Interviewer: The target is a bacterial four-helix bundle protein, possibly one domain of a longer chain.

Target sequence: MGAEIRSHRDLRVWQLGMDLAEKIYAVTAAFPRDELYGLTSQLRRAATSIPANIAEGNARHSTREYARHISIALGSLCEVETFLELSQRLKYGDAHAIAQSLTQLAGEGRMLRGLHKSLLTKLRPTTGPNHQPPATSHQPPATSHQPPATSH

Starting design, a 69-residue minibinder: MTVFEARREFLRLLIRSDMSEEEKDQLGSAMLLALLRMRKSGASDEEILRFIEEAIARLRERRRRARAA

Where is the site?

Designer: It spans target residues P32 to Q42, with acidic D34 and E35 and a loop carrying Y37, plus a neighboring helix bearing F83 and L90. Binder helix 1 faces the acidic pair, helix 2 reaches toward Q42 and F83, and both meet Y37. All structures and effects on binding here are a prediction model's presumably reasonable guesses, not measurements.

Interviewer: The first round edits the binder with R7L and L36A. What happens?

Designer: Predicted affinity falls sharply. Leucine cannot keep R7's salt bridge to target E35, and alanine shortens the helix 2 side chain resting on target F83. The variant has no reliable placement, and either edit could be responsible.

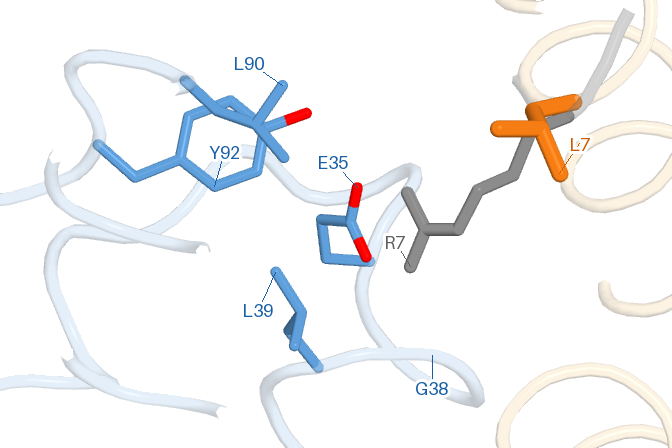
R7L overlaid on the earlier pose near E35 and L39, with the old side chain gray, the new one orange and target residues blue. Only one of the repeated predictions is pictured each time, with dashes for its possible hydrogen bonds; only those that persist from model to model count as bonds in the text.

Interviewer: What about E21L with K24Y?

Designer: The pair ranks far lower. Both original helix 2 residues lie against target Y37, and E21 also hydrogen-bonds to it, which leucine's side chain cannot do. With the binding geometry uncertain, their contributions can't be separated.

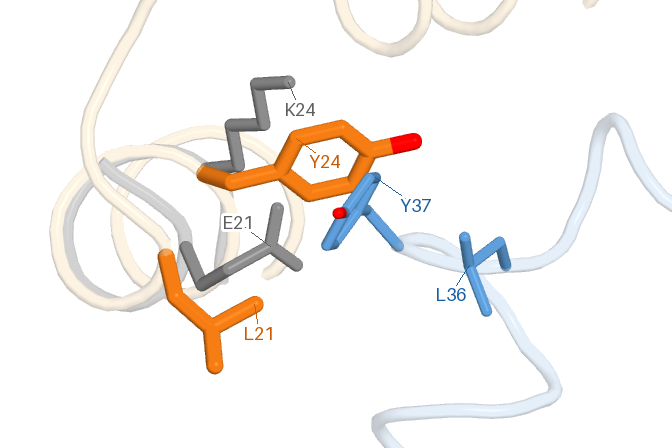
E21L and K24Y overlaid on the earlier pose beside target L36 and Y37.

Interviewer: And R7A alone?

Designer: It underperforms badly in silico. Alanine has neither the reach nor the charge to pair with target E35, and no dependable complex emerges. This isolates R7 as important, probably through that salt bridge.

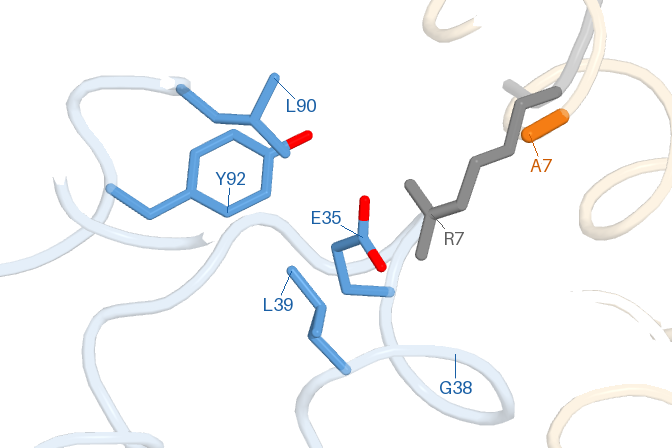
R7A overlaid on the earlier pose near target E35 and L39.

Interviewer: How do R12N, K24I and L33I fare together?

Designer: The predicted effect is strongly negative. Neutral asparagine forfeits R12's salt bridge to target D34, isoleucine replaces the flexible lysine on Y37, and L33 only grazes E79 to begin with. The first two look likelier causes, but there is no trustworthy pose to check.

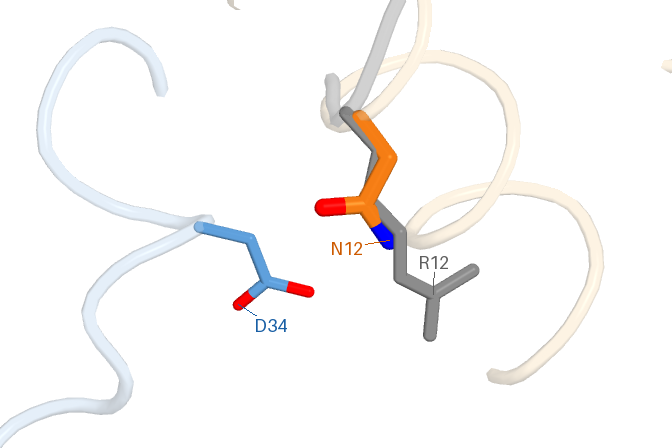
R12N beside target D34.

Interviewer: What comes of R7Y and R8E?

Designer: They rank much lower, leaving the binder's position unresolved. These helix 1 arginines pair with target E35 and D34, respectively. Tyrosine removes one charge and glutamate reverses the other, which plausibly repels the acidic patch.

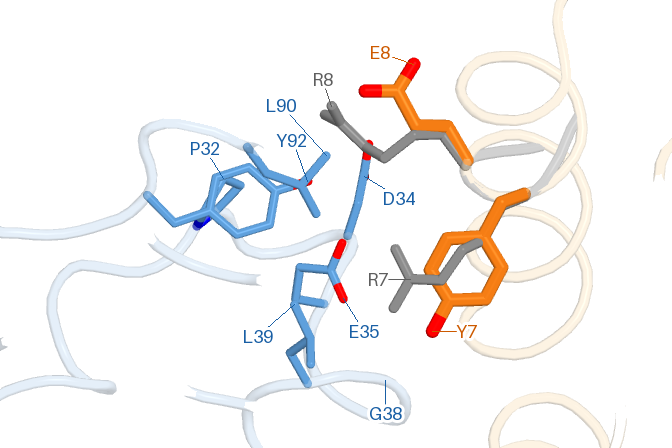
R7Y and R8E overlaid on the earlier pose near target D34 and E35.

Interviewer: Next are L14F, L33W and L36I.

Designer: Predicted affinity drops steeply. L14 and L33 only brush target Y37 and E79, while L36 sits on F83. Larger rings or a differently branched side chain might fit poorly, but no firm pose shows where.

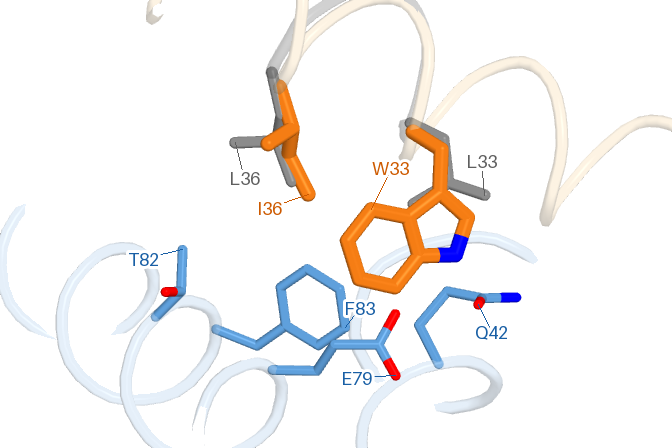
L33W and L36I overlaid on the earlier pose near target E79 and F83.

Interviewer: How about R8E, I15T and L36Y?

Designer: That variant ranks far lower and isn't placed convincingly. R8E again sets a negative charge by target D34. Threonine makes helix 1's contact with R33, D34 and Y37 smaller and more polar, and tyrosine adds bulk by F83. Any could contribute.

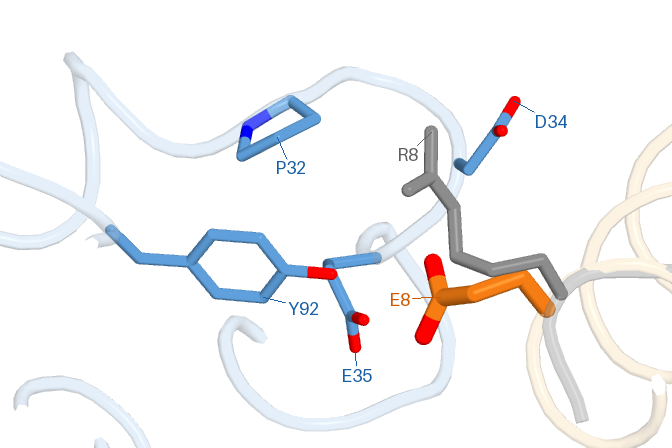
R8E overlaid on the earlier pose near target P32 and D34.

Interviewer: What do R8S, E21L and K24R do?

Designer: They underperform heavily in silico. K24R keeps its charge, but the others remove the groups that bond to target D34 and Y37. Lacking a credible complex, I can't say whether arginine is tolerated at 24.

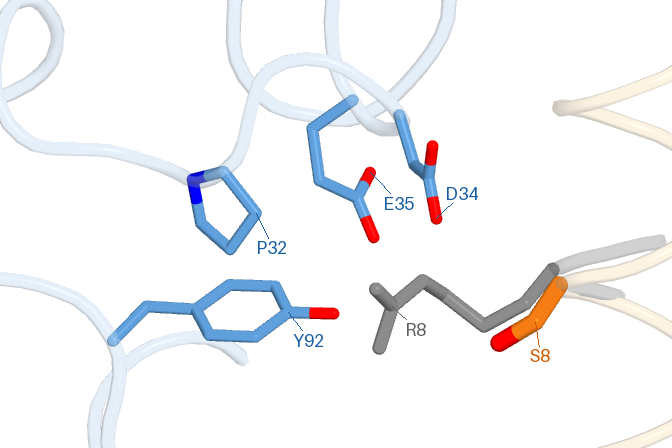
R8S overlaid on the earlier pose near target D34 and E35.

Interviewer: And R7S by itself?

Designer: Its predicted effect is also strongly negative, with no settled pose. Serine is polar but short and uncharged, so polarity alone apparently cannot replace arginine's pairing with target E35.

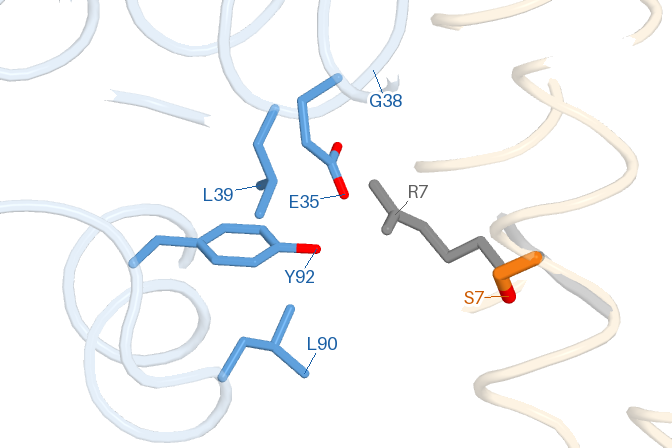
R7S overlaid on the earlier pose near target E35 and Y92.

Interviewer: What about R8I?

Designer: Predicted affinity plunges, and the placement becomes uncertain. R8 both leans on target D34 and forms a salt bridge with it. Isoleucine offers only hydrophobic surface, suggesting that arginine's charge or reach matters here too.

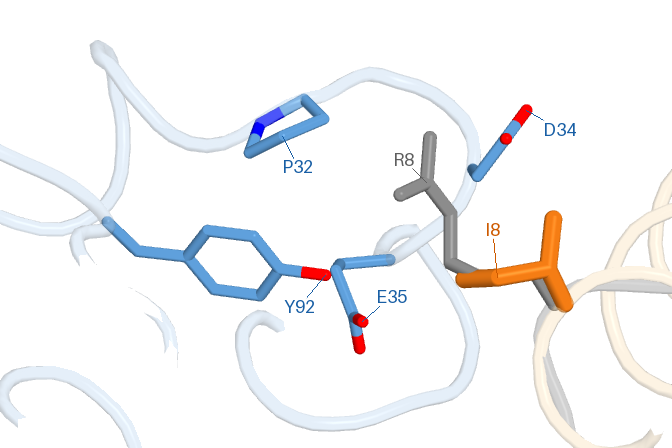
R8I overlaid on the earlier pose near target P32 and D34.

Interviewer: This round has K24N.

Designer: It ranks far lower, without a reliable binding mode. Lysine's long hydrocarbon stem can lie along the ring of target Y37, and the shorter asparagine probably cannot cover it.

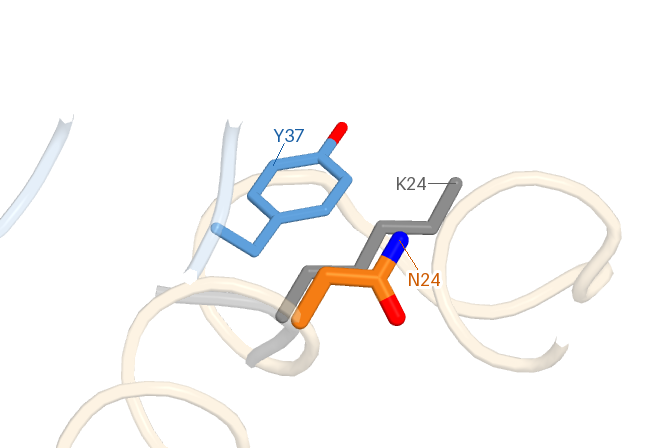
K24N beside target Y37.

Interviewer: How do R7I, R8K and I15T turn out?

Designer: They underperform by a wide margin in silico, with no clear pose. Lysine could still pair with target D34, but the E35 salt bridge is forfeited and position 15 shrinks. Since losing R7 suffices elsewhere, this says little about the other edits. The start remains the best design so far.

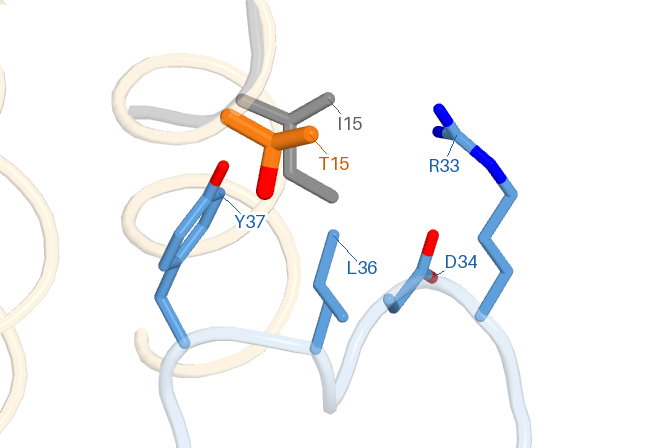
I15T overlaid on the earlier pose near target R33, D34 and Y37.

Interviewer: What about A6K with F10Y?

Designer: Predicted affinity rises, and both edits are kept. Neither helix 1 position steadily touches the target, before or after. Elsewhere, binder L14 settles against Y37 and S29 against Q42, while L36 loses its packing on F83. The helices may shift subtly, but the contacts don't reveal why, or which edit matters.

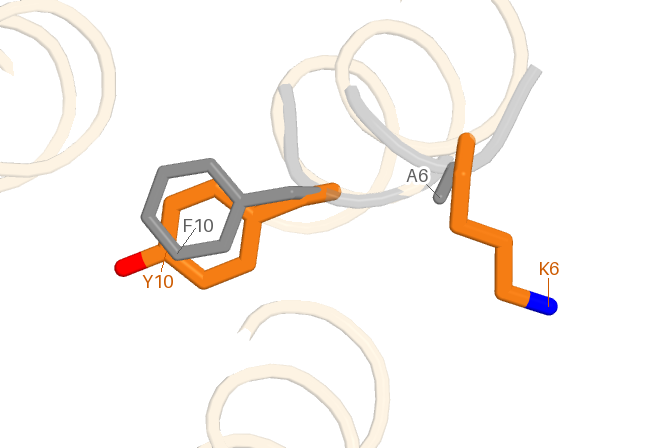
A6K and F10Y, with no target residue close enough to draw.

Interviewer: On that design, what does L14M do?

Designer: It ranks far below the best design so far. Methionine lies against target Y37 just as leucine does, so the contacts don't explain the drop. Perhaps leucine's branched, less flexible shape fits better.

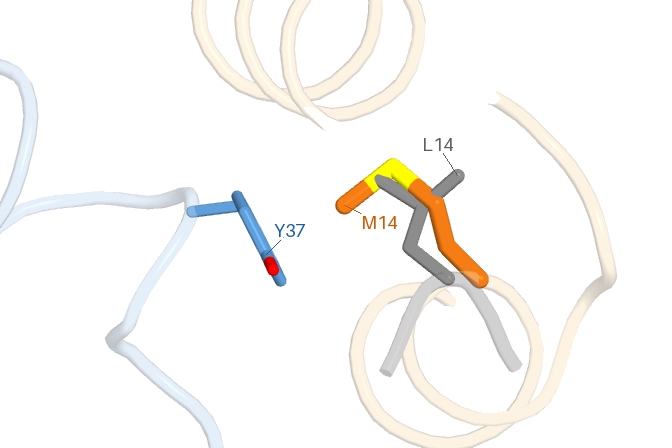
L14M beside target Y37.

Interviewer: And F4N?

Designer: It outperforms the best design so far in silico and is carried forward. The helix 1 phenylalanine rests on target L86 and L90. Asparagine keeps only L90 but adds a hydrogen bond to Y92, while binder S29 stops packing against Q42. A smaller polar group seems to suit this spot.

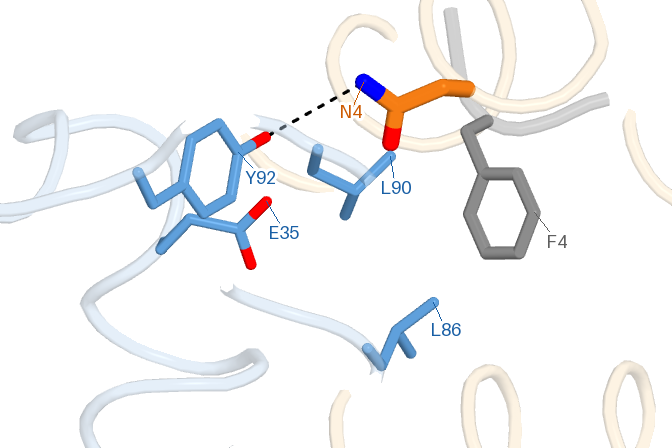
F4N near target L86, L90 and Y92.

Interviewer: What follows from E21D and D25E?

Designer: Predicted affinity is about unchanged, so neither is kept. The shorter D21 still hydrogen-bonds to target Y37 but no longer packs against it. E25 stays on Y37 and gives up D25's hydrogen bond to S41. Binder L14 also loses its Y37 packing, so some rearrangement there appears tolerable.

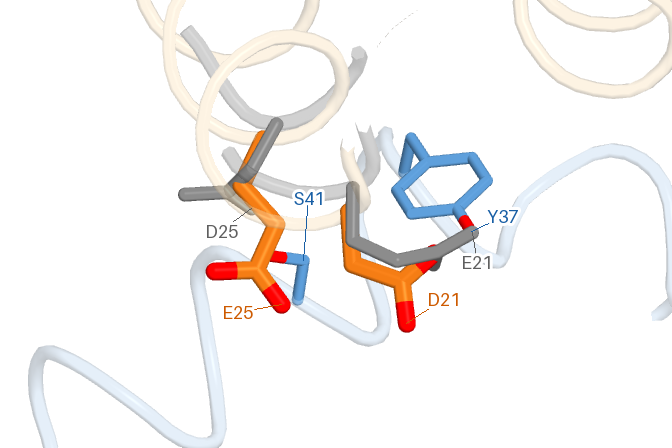
E21D and D25E beside target Y37 and S41.

Interviewer: How about N4A, L32Y and L36Y?

Designer: The predicted effect is severely negative. Alanine cannot make N4's hydrogen bond to target Y92. In the best design so far, L32 meets Q42 and F83, and L36 is back on F83. Tyrosines may crowd that area, though no dependable pose confirms it.

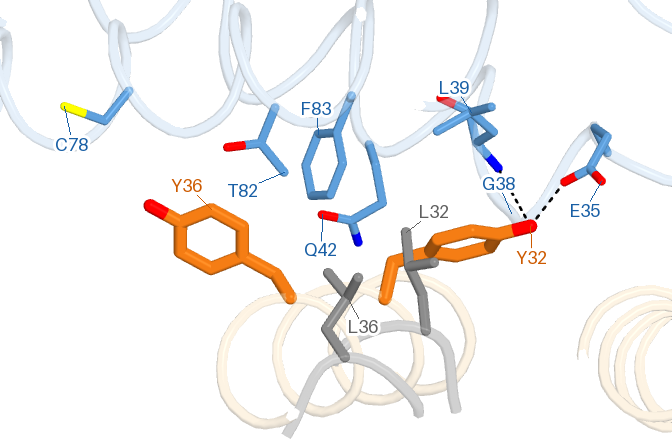
L32Y and L36Y overlaid on the earlier pose near target Q42 and F83.

Interviewer: And D25E, S29G and L33K?

Designer: This helix 2 combination ranks higher and is kept. L33 only skims target F83, whereas K33 forms a salt bridge with E79. E25 holds onto Y37 without the S41 hydrogen bond. G29 gives up serine's hydrogen bond to Q42, leaving glancing contact with Q42 and Y37, and binder L32 gains packing on L39. The new charge pair is a plausible reason, but no edit is isolated.

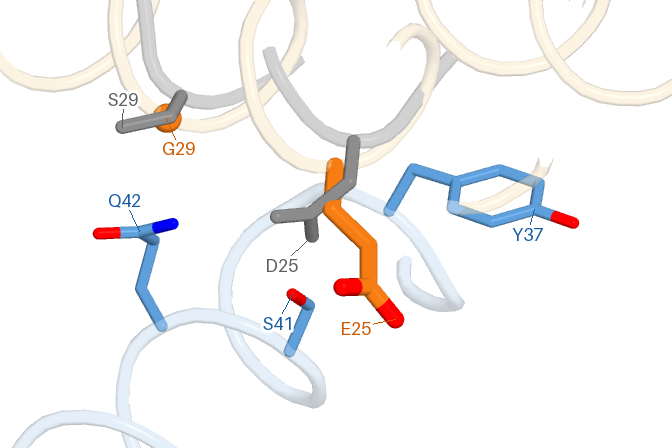
D25E and S29G near target Y37, S41 and Q42.

Interviewer: Which design is best overall?

Designer: That one, carrying F4N, A6K, F10Y, D25E, S29G and L33K. It ranks far higher than the start, with a confidently predicted interface.

Final sequence: MTVNEKRREYLRLLIRSDMSEEEKEQLGGAMLKALLRMRKSGASDEEILRFIEEAIARLRERRRRARAA

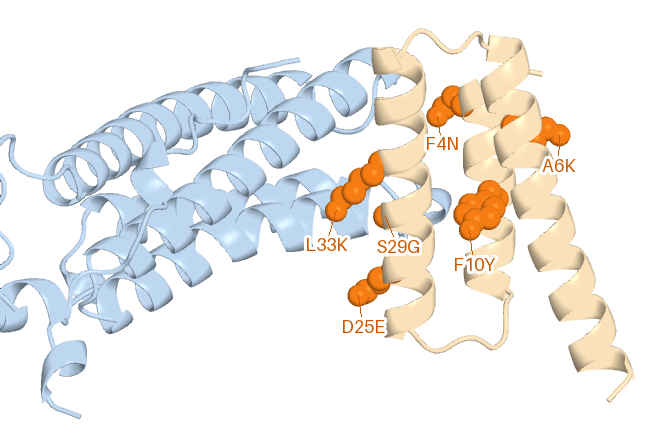
The final complex, with the target pale blue, the binder pale orange and side chains that differ from the start as orange spheres.

Interviewer: So what does this target want from a binder?

Designer: The predictions favor long, positive side chains facing its acids: binder R7 at E35, R8 and R12 at D34, and probably K33 at E79. The evidence is clearest for R7 and R8. They also favor surrounding target Y37 with hydrophobic L14 and I15, the long stem of K24, and acidic residues at 21 and 25, with 21 accepting a hydrogen bond.

Binder L11 lies over target D34, E35 and G38, and leucines at 32 and 36 cover F83. At position 4, asparagine is preferred to phenylalanine beside target L90, although its Y92 hydrogen bond is absent from the final model.

The predictions argue against neutralizing R7 or R8, shortening K24, or putting methionine at 14. Aromatic rings at 32, 33 and 36 also look unfavorable, but those appear only alongside other edits.